The surface this binder covered had two parts: an exposed β-strand at the very start of the target's chain, and the face of a helix lying beside it. The target was an acetyltransferase (GNAT) domain-containing protein from Clostridia, and the binder was an 80-residue minibinder.

Target sequence: MKIIEKKISVKEYNELTQQVGWGQREESIVDEALDNTFYSVCAYENNQLVGYGRLIGDRTIFLYVQDIMVIPSCQYKGVGTQIMNAIICKILSVKQKSPTLRVYLGASKDREGFYKRFGFTTRLQAGLGAGMIFLKNHEINECLLILRDGPDYQNSLINERMLWV

Starting binder sequence: MQIEQELDDNNILTVRLYDVTDKGKTLLAEKPFDQNTELGRLQQMAFVIAVNAGELMPDYNVTGEVVDGEIVITKVPKKQ

Modelled complex:
Amino acid sequence: MKIIEKKISVKEYNELTQQVGWGQREESIVDEALDNTFYSVCAYENNQLVGYGRLIGDRTIFLYVQDIMVIPSCQYKGVGTQIMNAIICKILSVKQKSPTLRVYLGASKDREGFYKRFGFTTRLQAGLGAGMIFLKNHEINECLLILRDGPDYQNSLINERMLWV
Amino acid sequence: MQIEQELDDNNILTVRLYDVTDKGKTLLAEKPFDQNTELGRLQQMAFVIAVNAGELMPDYNVTGEVVDGEIVITKVPKKQ
């Protein structure tokens, strides 16, 4: 097994997301996402691409661990661990320069235990608020209706102490 | 620079550092780390962290070692 610091191709990316059950995306959308990636690694077994992982963000204040993927036939064989070790080494290297770096991920359901081995914890266990996700498609109209209700919307009373994140 | 890591059947992880140019890639360093021991795993991490940190901070010489079971990263400004 080899771990190589390189950009994945659009075709390889879509093949991996398909194999892990995430489907595929339009190639131009994938190409733009990969062009905006700070760091990524590709895992190979017998010259076959079997895994991937990446870091996105501003490189100094905020990084997000994304697209940790291992093909089903190679799962539970240490591929994911080697990918995460490379990711963690990169994170710790950035923290040498930028010690206030924040690093986040969204674990797939029931995968929190895997990421905890690499020093991640849930925001709730750390005494922080839960992670938030943006509206599902069927909820967008309710959001728009709230914004159309006018200036007495609760946001006018929201605290001003959203300071440092 | 490009880092490649290869795990063999004996759980020895070899870290290879390459200089990559349009002419190809040139091996700069190669170090084996035993993944069967905690010390070998920590030494591998210390080495890779230091290499990557040195790239992010080119005005520093960055080294990594394991002292009493802990990774210690040391950075020293380059002379000049």

The binder's first strand paired with the target's strand through backbone hydrogen bonds to M1, I3 and E5. Its first helix lay against the target's helix from C89 to Q96, while a loop and its fifth strand met the far end, around target Q96 and K97.

Every structure and outcome here came from computational prediction, assessed at the interface, and none was measured. Each variant was made from the best design so far, called the baseline.

The first replacement, L56→E, changed a binder leucine that rested against target S93 and V94. The variant was expected to be a weaker binder, and it could not be placed on the target with confidence. A charged carboxylate was probably a poor partner for the nonpolar V94.

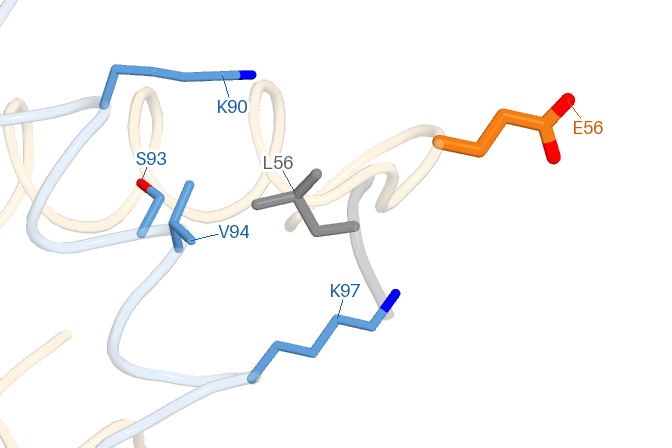
L56→E laid onto the baseline pose, with the old side chain in gray, the new one in orange and target K90, S93, V94 and K97 in blue. Throughout, dashed lines are the polar contacts of just the one model drawn; the text follows the consensus of the predictions, so the two can differ.

N52→Q lengthened by one carbon a side chain on the binder's helix that touched target K90. This design was expected to be a far stronger binder and became the baseline. The glutamine kept that contact and added hydrogen bonds to target E5 and the backbone of K90, while binder I49 traded its backbone hydrogen bond to target S93 for packing. The extra reach apparently let one amide bridge the target's strand and helix.

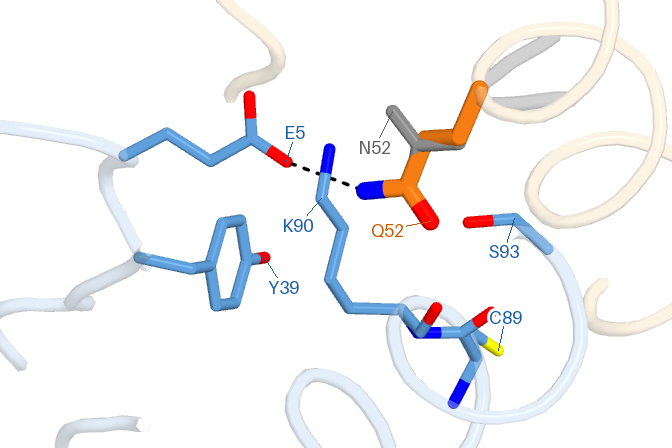
N52→Q among target E5, Y39, C89, K90 and S93.

Next came Q2→R, where the binder's glutamine lay against target E5 and hydrogen-bonded to its backbone. A weaker binder was the expected result. Arginine touched target I4 and E5 but made no such bond, which may explain the drop. Binder L56 also lost contact with target S93.

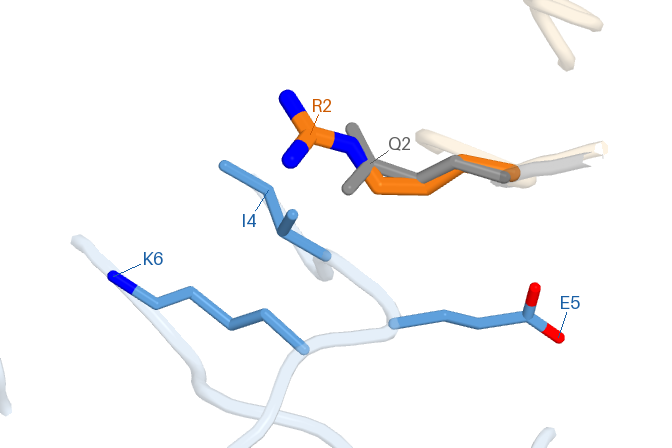
Q2→R beside target I4, E5 and K6.

Q5→R/A53→E/M57→L changed three binder positions at once. Q5 had paired backbones with target I3, A53 had touched target S93 and Q96, and M57 had touched target Q96 and K97. The combination was expected to be a far weaker binder. Arginine kept the pairing and gained contact with target I3 and A86, but the glutamate retained only Q96 and the leucine only K97. Binder I73 and K75 also let go of Q96. The trouble seemed to lie at that end of the helix, though no single replacement could be blamed.

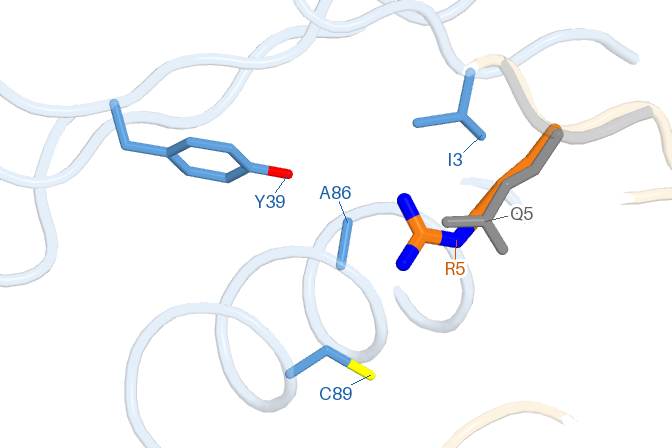
Q5→R with target I3, Y39, A86 and C89.

A53→L, on its own, enlarged the alanine facing target S93 and Q96. It too was expected to be a much weaker binder. Leucine touched only Q96, and although binder L56 gained a backbone hydrogen bond to target K97, it lost S93, while binder M57 and I73 lost Q96. The larger side chain probably propped the two surfaces apart.

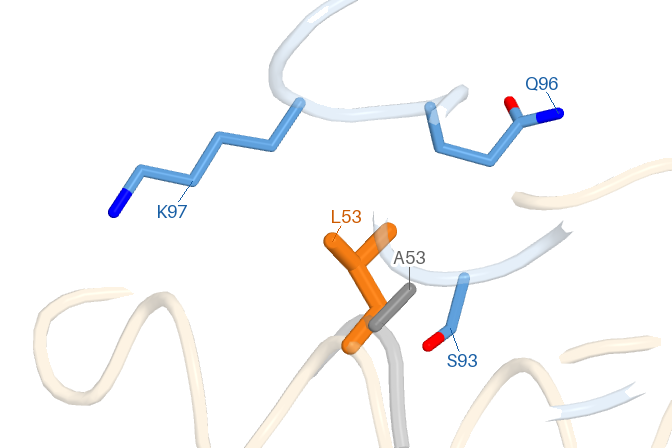
A53→L facing target S93, Q96 and K97.

On the binder's fifth strand, K75→F replaced a lysine that hydrogen-bonded to the backbone of target Q96. The prediction was for a far weaker binder, with no reliable placement on the target. Carbonyls at the end of a helix welcome a positively charged hydrogen-bond donor, and losing one was a plausible cause.

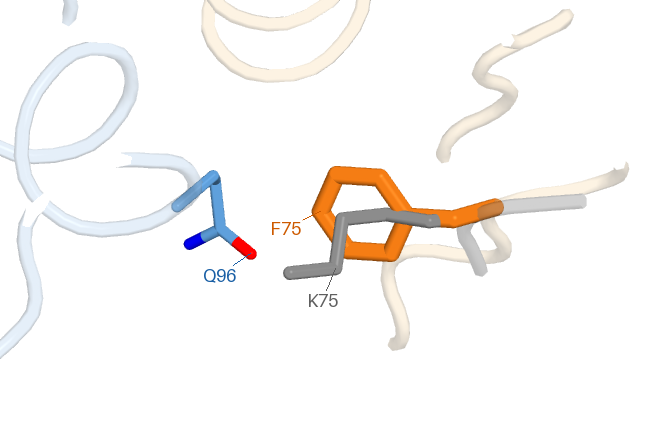
K75→F laid onto the baseline pose near target Q96.

L7→M/Q52→Y/L56→F involved both halves of the interface. Binder L7 had paired with the backbone of target M1, Q52 had bridged target E5 and K90, and L56 had covered target S93 and V94. This variant was expected to be a much weaker binder, and its position on the target was uncertain. Losing the glutamine bridge may have contributed, but the three effects could not be separated.

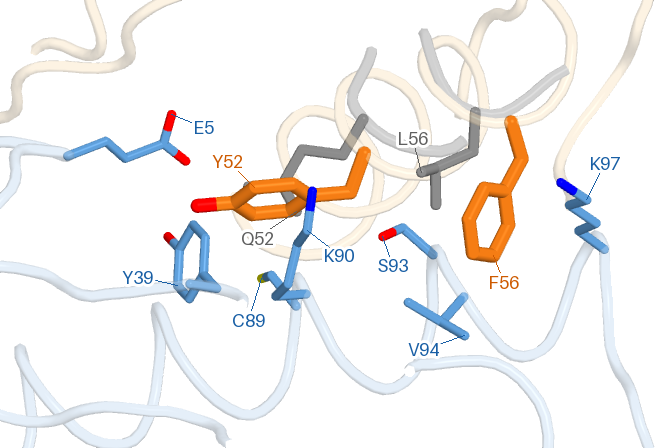
Q52→Y/L56→F laid onto the baseline pose, with target E5, Y39, C89, K90, S93, V94 and K97.

L13→I altered a residue on the binder's second strand that only grazed target Q82. The design was expected to bind about as well as the baseline, which stayed in place. Isoleucine made equally little contact, so the target probably had little chance to distinguish the two shapes.

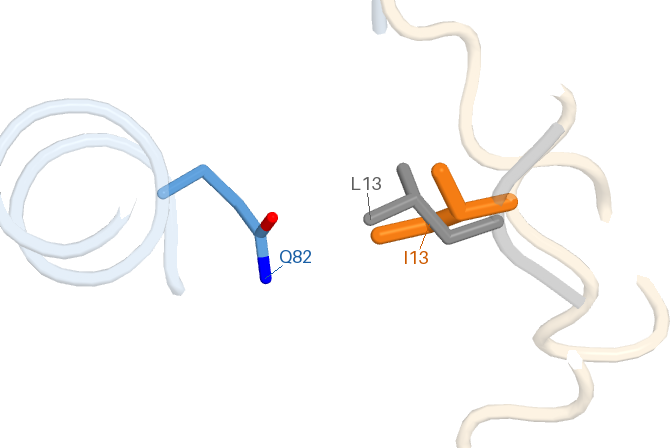
L13→I near target Q82.

Along the binder's helix, V48→I/Q52→F/L56→I replaced the valine on target C89, the glutamine bonded to target E5 and K90, and the leucine on target S93 and V94. Together they were expected to make a far weaker binder, and no dependable complex emerged. A phenylalanine ring cannot reproduce the glutamine's hydrogen bonds, which made it a suspect, although either isoleucine could also have hurt.

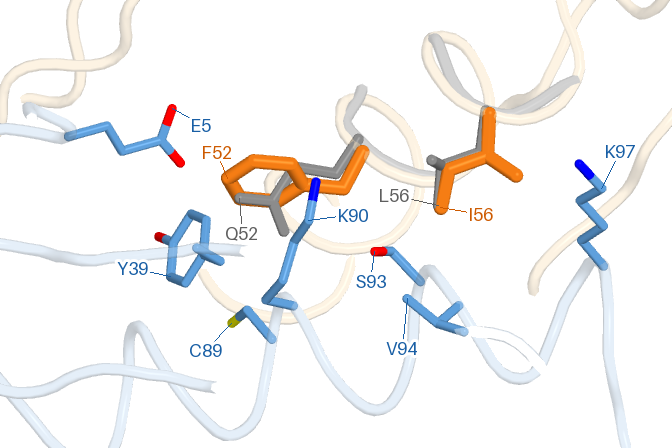
Q52→F/L56→I laid onto the baseline pose, with target E5, Y39, C89, K90, S93, V94 and K97.

E4→F put an aromatic ring in place of a binder glutamate that leaned on target I4. A much weaker binder was expected, and the prediction did not settle on a clear arrangement. Pairing a ring with an isoleucine looks reasonable, and the one known contact did not explain the loss.

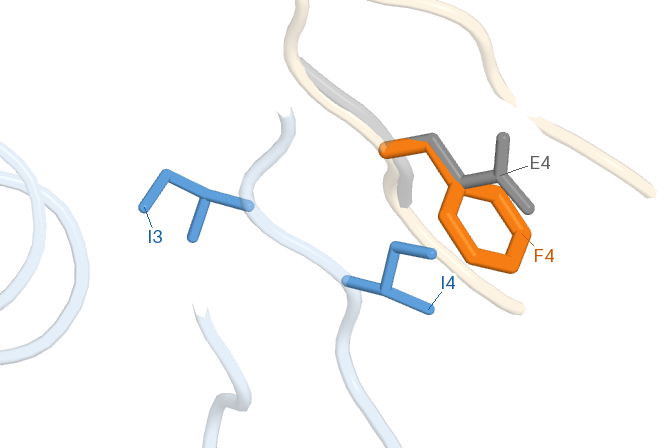
E4→F laid onto the baseline pose beside target I3 and I4.

In I3→H/A53→M/K75→E, the binder's isoleucine had packed against target E5 and held it through backbone hydrogen bonds. The alanine had met target S93 and Q96, and the lysine had bonded to the backbone of Q96. The variant was expected to be a far weaker binder and had no trustworthy placement. Enlarging A53 and removing K75 had each been costly alone, so both were possible causes, while the histidine's part remained unknown.

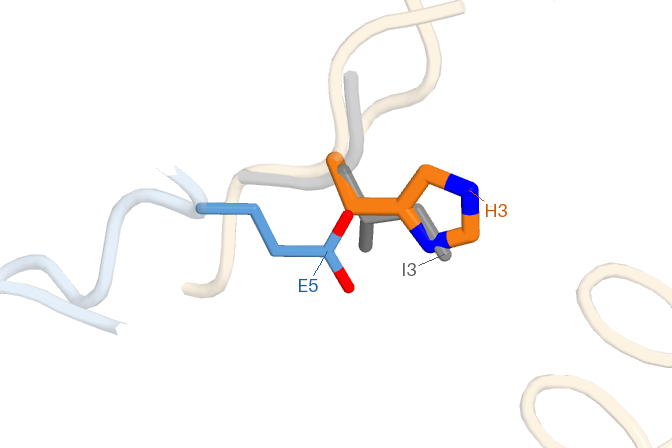
I3→H next to target E5.

E4→K reversed the charge of the binder glutamate lying against target I4. Again the expectation was a much weaker binder with an uncertain position. Since both a neutral ring and a positive side chain fared badly here, the negative charge may have mattered, perhaps by complementing target K2 and K6 along the neighboring strand.

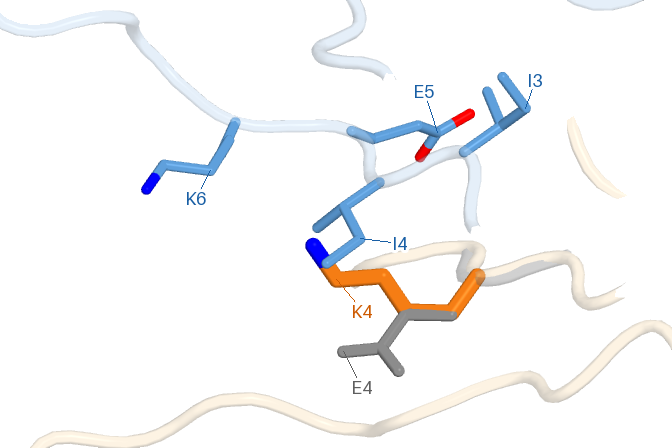
E4→K laid onto the baseline pose, with target I3, I4, E5 and K6.

With I73→S, a small polar residue replaced the binder isoleucine that touched target Q96. This was expected to be a far weaker binder, and it could not be docked with confidence. Serine probably offered too little surface to Q96, and it may also have loosened the binder's own packing.

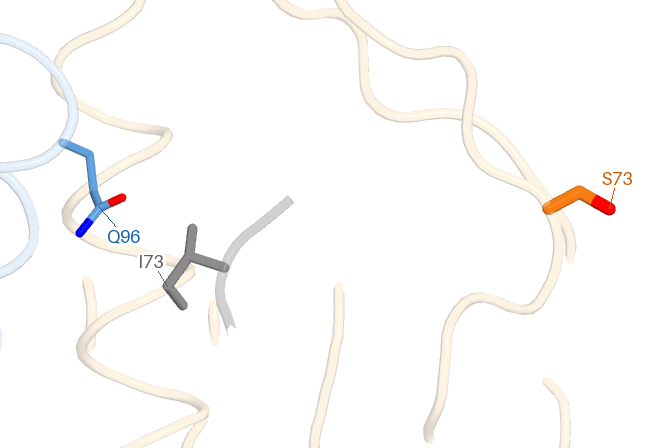
I73→S laid onto the baseline pose near target Q96.

M45→Q exchanged a binder methionine resting on target C89 for an amide of similar length. The variant was expected to be a stronger binder and was carried forward alongside Q52. Glutamine still touched C89 and added a hydrogen bond to target N85, so it seemed to gain a polar partner without giving up the packing.

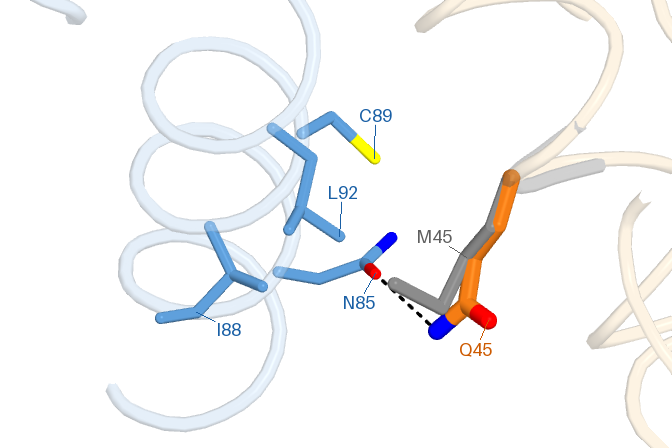
M45→Q among target N85, I88, C89 and L92.

Q5→W/E6→Y/L39→E followed. Binder Q5 had paired with the backbone of target I3, E6 had touched target K2, and L39 had made no lasting contact with the target. Expected to be a stronger binder, this design became the baseline with all three replacements. Tryptophan preserved the pairing and spread over target I3, E5 and A86, tyrosine stayed on K2, and the new glutamate still had no steady partner. Binder L7 also reached target Q82. The broad tryptophan ring was a plausible source of the gain, but it was never tried alone.

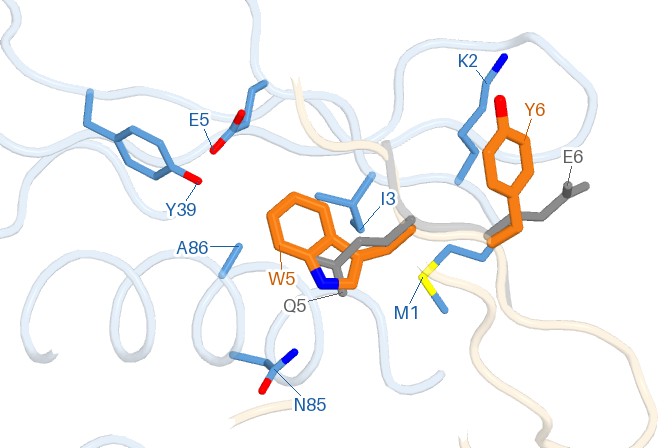
Q5→W/E6→Y with target M1, K2, I3, E5, Y39, N85 and A86.

Q52→H/A53→V/M57→F returned to the binder's helix and loop. By now the glutamine hydrogen-bonded to target Y39 as well as E5 and the backbone of K90. The alanine still touched target S93 and Q96, and the methionine Q96 and K97. The result was expected to be a weaker binder. Histidine touched K90 and S93 but kept only the bond to E5, valine retained the alanine's contacts, and phenylalanine reached only K97. Binder L56 shifted from target V94 to K97, and binder I73 and K75 lost Q96. Both the reduced bridge and the looser hold on Q96 could have contributed.

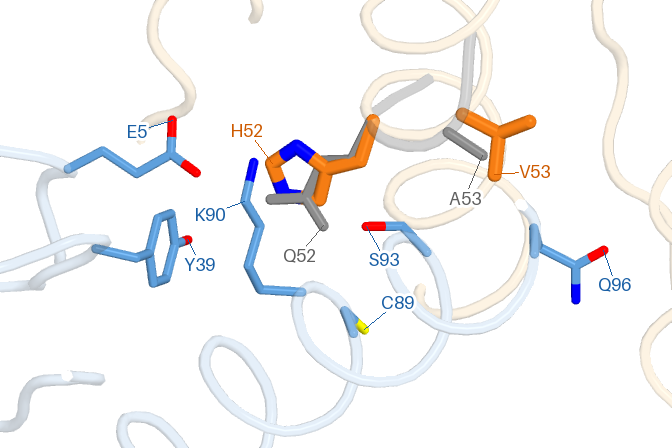
Q52→H/A53→V with target E5, Y39, C89, K90, S93 and Q96.

I49→W placed a large ring system where a binder isoleucine sat against target C89, L92 and S93. It was expected to yield a far weaker binder. Tryptophan kept L92 and S93 and even hydrogen-bonded to target Q96 and the backbone of L92. However, it left C89, binder Q44 and Q45 lost their bonds to target N85, and binder K75 lost its bond to Q96. Its bulk probably disturbed the fit along the whole helix.

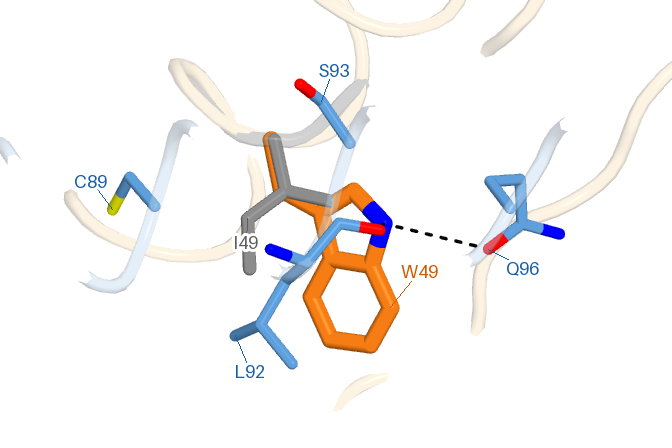
I49→W against target C89, L92, S93 and Q96.

The best design overall carried Q5→W/E6→Y/L39→E/M45→Q/N52→Q. It was expected to be a far stronger binder than the starting design, and its interface was predicted with confidence.

Final binder sequence: MQIEWYLDDNNILTVRLYDVTDKGKTLLAEKPFDQNTEEGRLQQQAFVIAVQAGELMPDYNVTGEVVDGEIVITKVPKKQ

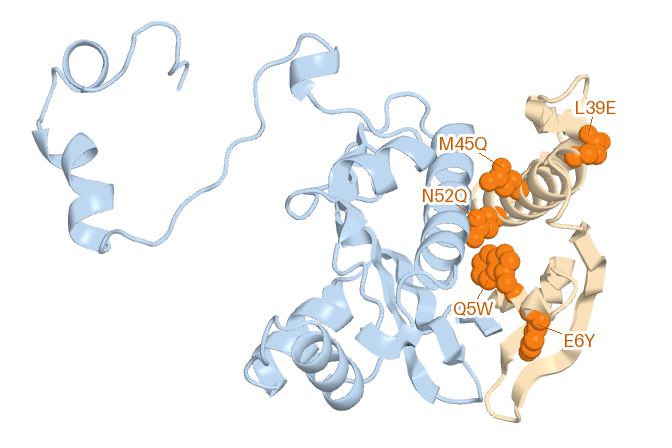
The whole final complex, with the target in pale blue, the binder in pale orange and the side chains that differ from the start as orange spheres.

Along the target's strand, the predictions favored a binder that paired backbones with M1, I3 and E5. On the binder's side, that went with a hydrogen-bonding glutamine at position 2, a glutamate at 4 and, as part of a joint change, aromatic residues at 5 and 6. Against the target's helix they favored long amides: above all binder Q52, linking target E5, Y39 and K90, and then binder Q45, reaching target N85. The remaining fit came from the binder's moderately sized nonpolar V48, I49, L56, M57 and I73, a small alanine at 53, and a lysine at 75 bonded to the backbone of target Q96.

The changes to avoid, by the same predictions, were extra bulk at binder positions 49 or 53, a negative charge at 56, arginine at 2, serine at 73, and the loss of E4 or K75. Rings at 52 appeared only in combinations, all expected to bind more weakly. New contacts helped most when the existing hold on the target's helix stayed intact.